# Side-chain requirements of a nanobody modelled against Nocardia NIPSNAP

The starting design was a nanobody (VHH) that lay along a helix of the Nocardia protein NIPSNAP, with its CDR3 reaching toward a nearby strand. Every structure and effect on binding described here was computed rather than measured.

Target sequence: MTTTVTVIDEIAVPRERVEEWSRRWRSDYLPGAGDRGMRVIRQCRGFTSADTVTLLIQWELPGIYEFYRMRAAAGADDGVSRFWQWTDSLAVARSRRVLEEVR

Starting nanobody: EVQLVESGGGLVQAGGSLRLSCAASGFRFSDTDFGWYRQAPGKQRVVVASISYFGNTVYPDSVKGRFTISRDNAKNTVYLQMNSLKPEDTAVYYCAKFFDRGDDPDHWGQGTQVTVSS

The two are predicted to dock like this:
């Protein structure tokens, strides 16, 4: 068994755009991410400011090879690029962390 | 300003070899992941190799064993060694970089043409 990989996405968006972003994420990004091997573990909403909400998405993959295989495939998918370009047109900030479990 | 400049493309006979280079500037190379992608006329862009900042590589089955991605942190350059070339390898080859651990490339080179004749 390989070490499980955790991926943490943080997306800071204007408060009035949260519903729209979440809807587009669910329709345009999530199905393809699942097909590439990313499983959603948790979704959270943070308190950043009156005007900005930080969304946190925790994903899991079976191992580091599966993460890089997923990313290699995602990089060729124009739909993935369009989704993140759209996100960048409205988001205050975004980041992704890739972590392995420690036993 | 981020720049990725591909070179090394050209015309080659089937069974031959080419080595592509991607010269990078404008960012910290040693912390960055890269990929080589190709696009044939009328087809979708596909990955042919990727390499992480610590040297982990990924290849699709169609090129595994024939193509090798490598990096030289001292020269800020990524390479694609292509051996046993086939006519179906004919495409424009692009170097791409990833800003973070994200799955969308944030910069692409302008591409270099590889043509494999029978």
């Amino acid at each position: 068994m390989t070490t499980t990989v955790t991926v943490i996405d943080e997306i800071a968006v204007p408060r009035e755009r949260v519903e729209e972003w979440s809807r587009r994420w669910r329709s345009d990004y999530l199905p393809g991410a699942g097909d590439r091997g990313m499983r959603v573990i948790r979704q959270c909403r943070g308190f950043t400011s009156a005007d900005t909400v930080t969304l946190l998405i925790q994903w899991e993959l079976p191992g580091i090879y599966e993460f890089y295989r997923m990313r290699a495939a995602a990089g060729a998918d124009d739909g993935v690029s369009r989704f993140w370009q759209w996100t960048d047109s409205l988001a205050v900030a975004r980041s992704r962390r890739v972590l392995e479990e420690v036993r | 300003e981020v720049q990725l400049v591909e070179s090394g493309g050209g015309l080659v006979q089937a069974g031959g070899s080419l080595r592509l280079s991607c010269a990078a500037s404008g960012f910290r190379f040693s912390d960055t992941d890269f990929g080589w992608y190709r696009q044939a006329p009328g087809k979708q862009r596909v990955v042919v190799a990727s390499i992480s900042y610590f040297g982990n590589t990924v290849y699709p089955d169609s090129v595994k064993g024939r193509f090798t991605i490598s990096r030289d942190n001292a020269k800020n350059t990524v390479y694609l060694q292509m051996n046993s070339l086939k006519p179906e390898d004919t495409a424009v080859y692009y170097c791409a970089k990833f800003f973070d651990r994200g799955d969308d490339p944030d910069h692409w080179g302008q591409g270099t043409q590889v043509t494999v004749s029978s």

Numbering is sequential along each chain, with no antibody scheme, and residues are the nanobody's unless assigned to the target. CDR2 gathered around target Y68, while D33 and F98 met target R71 and the framework residues Y37 and V47 met target A72. In CDR3, D103 hydrogen-bonded to target Y29 and W84 and paired with target R96, and D104 paired with target R94.

1. D33->W was predicted to impair binding severely. The aspartate in CDR1 had formed a salt bridge with target R71, and the mutant could not be placed reliably on the target. The lost charge, the added bulk or both may have been responsible.

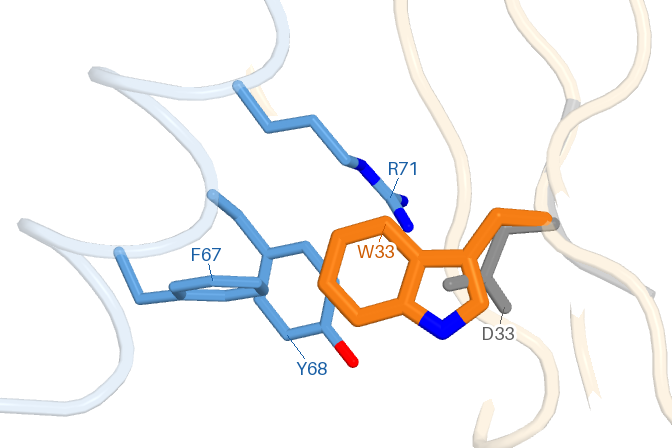
D33->W overlaid on the earlier pose near target F67, Y68 and R71, with the old side chain gray, the new one orange and target residues blue. The close-ups each come from a single predicted structure, whose polar contacts are dashed; the text goes by what most predictions agree on, which may be fewer bonds.

2. G102->Y was predicted to improve binding and became the best design so far. Glycine had only grazed target R71 and R96, whereas tyrosine lay along target R94, S95 and R96 and hydrogen-bonded to the backbone of target R94. This fuller coverage of the strand probably helped, as may the easing of a repulsion between D104 and target D88.

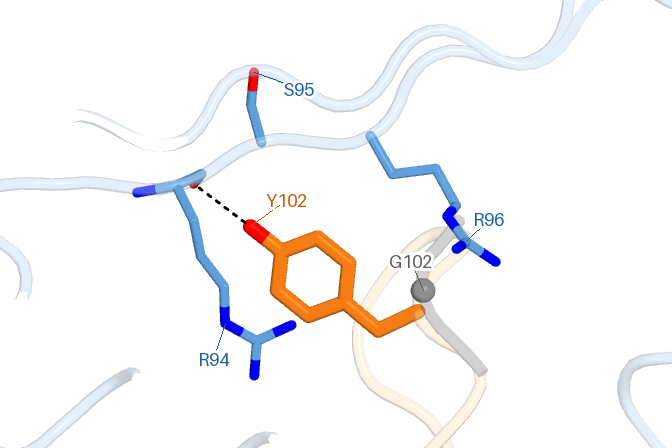
G102->Y beside target R94, S95 and R96.

3. F98->G + Y102->G was strongly disfavored by the calculation, and no dependable pose emerged. The pair removed one ring from target R71 and G75 and another from the strand. Since the starting design had docked with G102, losing F98 was the likelier cause of the uncertain placement.

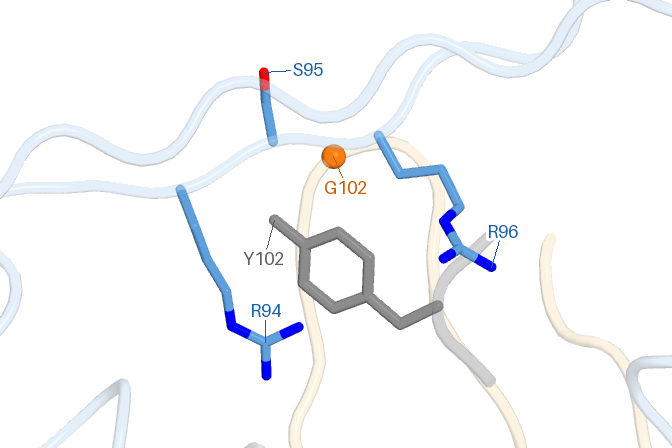
Y102->G overlaid on the earlier pose, with target R94, S95 and R96.

4. With F99->S, predicted binding was much weaker. Neither residue held a steady contact with the target, and the changes elsewhere, including a new salt bridge from D103 to target R36, looked benign. The contacts did not explain this result.

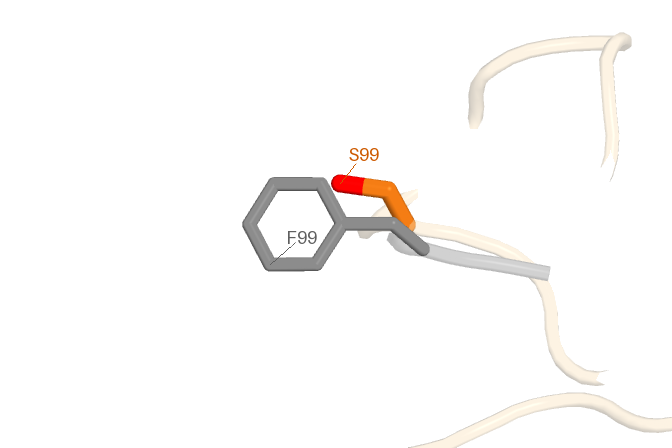
F99->S, with no target residue near enough to be drawn.

5. R101->Q + Y102->G was predicted to diminish binding. Glutamine removed a positive charge near target R71 and rested against target R96 and V98, but glycine gave up the tyrosine's hold on the strand. That loss may have outweighed any electrostatic relief.

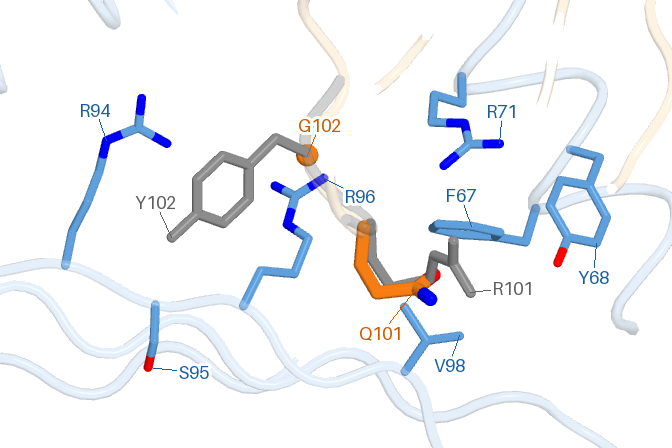
R101->Q + Y102->G among target R71, R94, S95, R96 and V98.

6. T57->W + F98->Q was predicted to be highly deleterious and left the binding mode unresolved. T57 had scarcely reached target Y65, whereas F98 had covered target R71 and G75. This again suggested that the helix suited a nonpolar ring at position 98, although the bulky tryptophan could also have contributed.

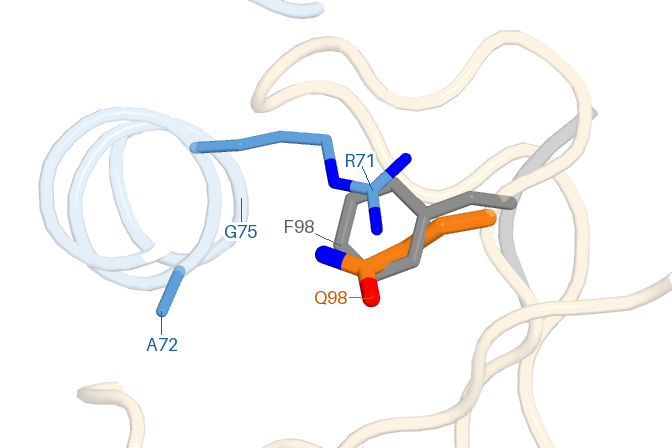
F98->Q overlaid on the earlier pose, with target R71, A72 and G75.

7. N56->L + P105->I was predicted to boost binding, and both mutations were carried forward. In CDR2, leucine settled against target I64, Y65 and Y68, a hydrophobic patch that asparagine had only skimmed. Isoleucine kept the proline's contact with target G75, while D103 exchanged its salt bridge to target R96 for one to target R36. Better nonpolar packing was a plausible cause, but neither mutation was tested alone.

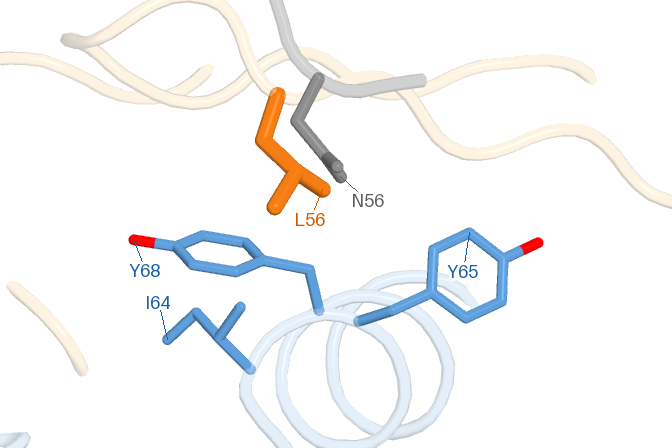
N56->L beside target I64, Y65 and Y68.

8. F99->S + Y102->G was favored by the calculation and became the best design so far. Both rings had been lying on the target strand. Without them, R101 gained a salt bridge to target D88 and a backbone hydrogen bond to target R94, and no longer sat near the like charge of target R71. Smaller residues may have let CDR3 rearrange. Because S99 had earlier been disfavored and Y102 favored, their effects apparently depended on the surrounding sequence.

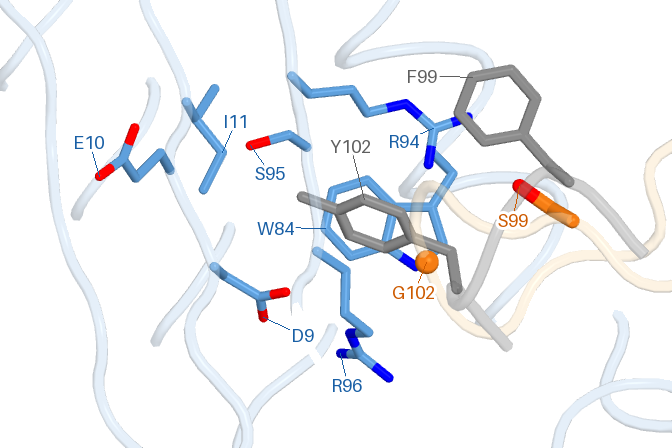
F99->S + Y102->G near target W84, R94, S95 and R96.

9. D104->I made predicted binding far weaker. Isoleucine still touched target W84 but could not pair with target R94, and the hydrogen bonds from R101 to target R94 and from D103 to target Y29 disappeared. The carboxylate seemed to support a wider polar network, despite its closeness to target D88.

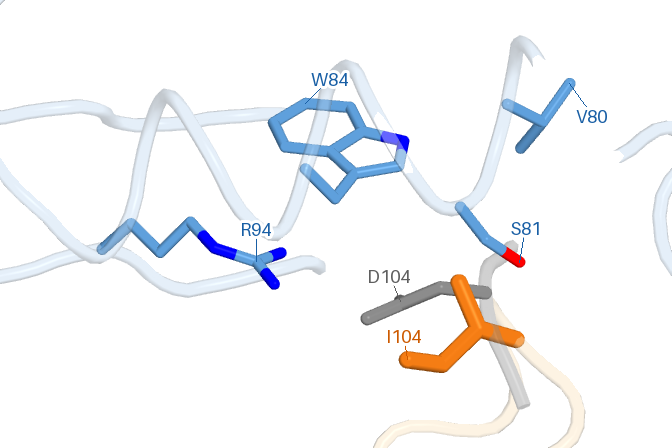
D104->I with target V80, S81, W84 and R94.

10. D103->E was predicted to impair binding. Glutamate kept the hydrogen bonds to target Y29 and W84 and the salt bridges to target R36 and R96, and also reached target R71 and V80. The contacts thus revealed no cause, though the longer side chain may have fitted with some strain.

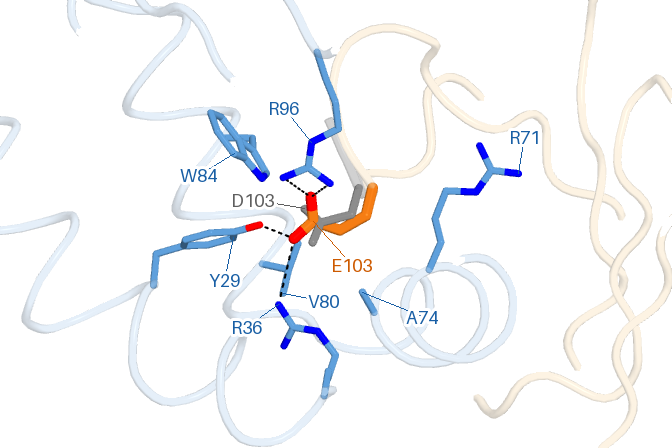
D103->E surrounded by target Y29, R36, R71, V80, W84 and R96.

11. The calculation strongly disfavored I105->D. Isoleucine had rested on target G75, which aspartate hardly reached. Glycine leaves the helix surface open to a nonpolar partner, and a carboxylate there was probably costly to desolvate. New hydrogen bonds from D33 and R45 did not compensate.

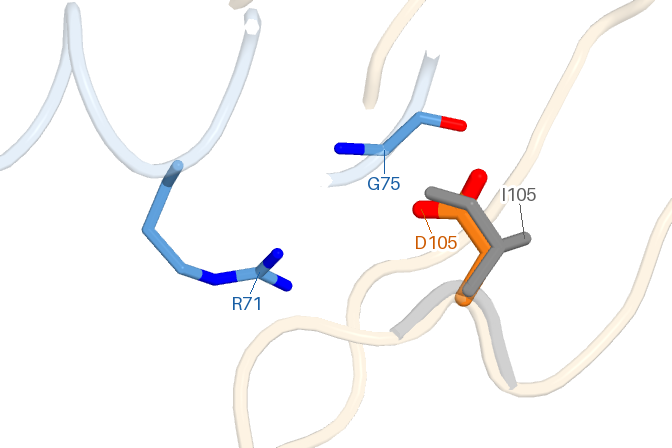
I105->D next to target R71 and G75.

12. Predicted binding was weaker with S52->Y + T57->K. Tyrosine added a hydrogen bond to the backbone of target Y68 and touched target R71, but V58 lost its contact with target Y68, and lysine found no lasting partner. Crowding by the ring or extra positive charge near a basic surface could each have been the cause.

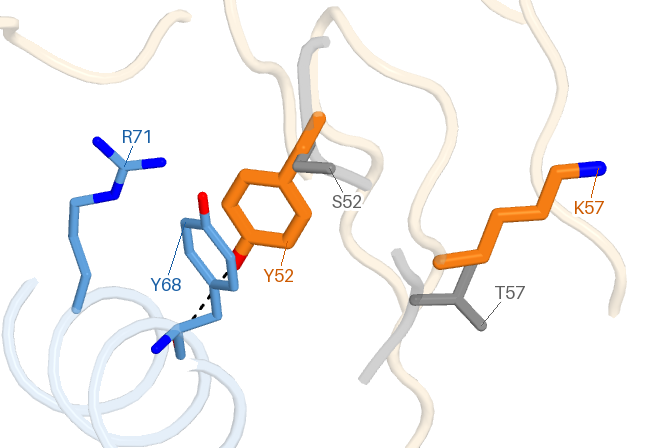
S52->Y + T57->K with target Y68 and R71.

13. V58->Y was predicted to be neutral and was not retained. Tyrosine kept the contacts with target Y65 and R69 and traded target Y68 for target A72, apparently an even exchange.

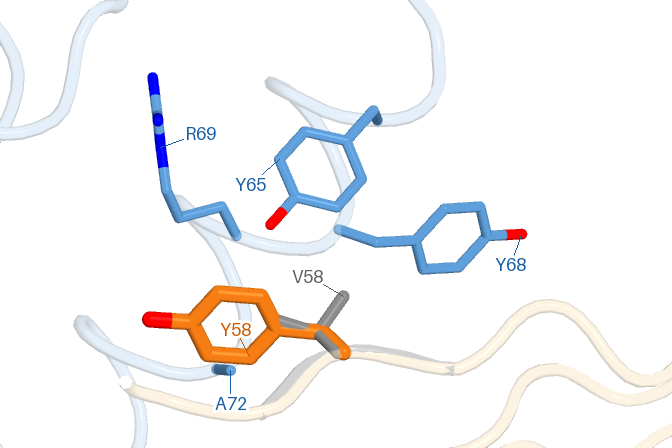
V58->Y alongside target Y65, Y68, R69 and A72.

14. L56->V left predicted binding essentially unchanged, and leucine stayed. Both side chains leaned on target Y68, suggesting that a smaller aliphatic residue was sufficient here.

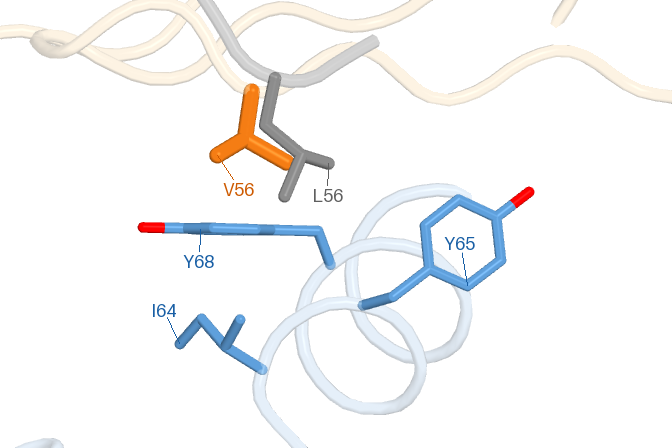
L56->V near target I64, Y65 and Y68.

15. D33->W, repeated in this later background, was again predicted to diminish binding greatly. This time tryptophan was modelled against target F67, Y68 and R71, but the salt bridge to that arginine was gone, and F98 lost its contact with target A72. Broader packing did not appear to replace the charge pair.

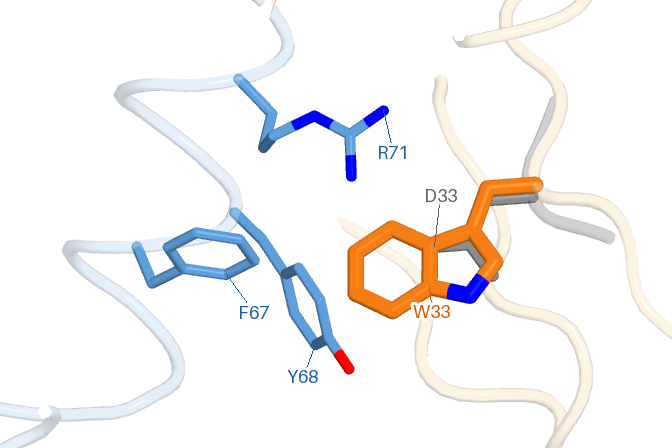
D33->W beside target F67, Y68 and R71.

16. F54->W + D103->W was predicted to be strongly deleterious. W54 stayed on target Y68 and added a hydrogen bond to it. W103 lay against target W84, R94 and R96 but made none of the aspartate's hydrogen bonds or salt bridges. Their loss was the likelier cause, although the mutations were not separated.

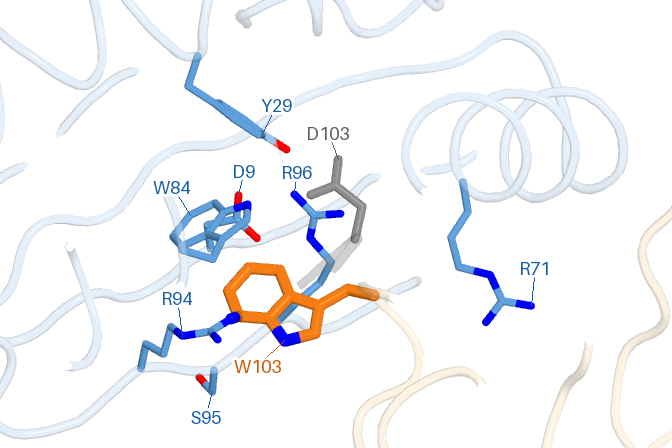
D103->W among target Y29, R71, W84, R94 and R96.

The best design overall was mutant 8, which differed from the start by N56->L + F99->S + P105->I. Its predicted binding was much stronger than that of the starting design, and its interface was modelled with confidence.

Final nanobody: EVQLVESGGGLVQAGGSLRLSCAASGFRFSDTDFGWYRQAPGKQRVVVASISYFGLTVYPDSVKGRFTISRDNAKNTVYLQMNSLKPEDTAVYYCAKFSDRGDDIDHWGQGTQVTVSS

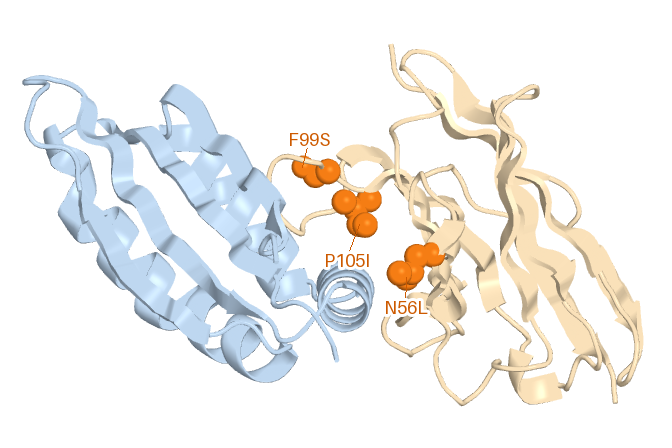
The final complex, with the target pale blue, the nanobody pale orange and the side chains that differ from the start as orange spheres.

Against this arginine-rich site, the predictions favored well-placed aspartates: D33 opposite target R71, D104 opposite target R94, and D103 among target Y29, R36, W84 and R96. Along the helix they favored nonpolar side chains, with leucine or valine at position 56 on target Y68, isoleucine at 105 on target G75 and, judging only from paired mutations, phenylalanine at 98 on target R71. Y37 and V47 also lined the helix but were never varied, and position 58 accepted valine or tyrosine. Small residues at 99 and 102 were favored together, in a design already carrying L56 and I105. The calculations argued against replacing the interface aspartates with hydrophobic residues, lengthening D103, placing an acid at 105, or assuming that additional contacts alone make a better design.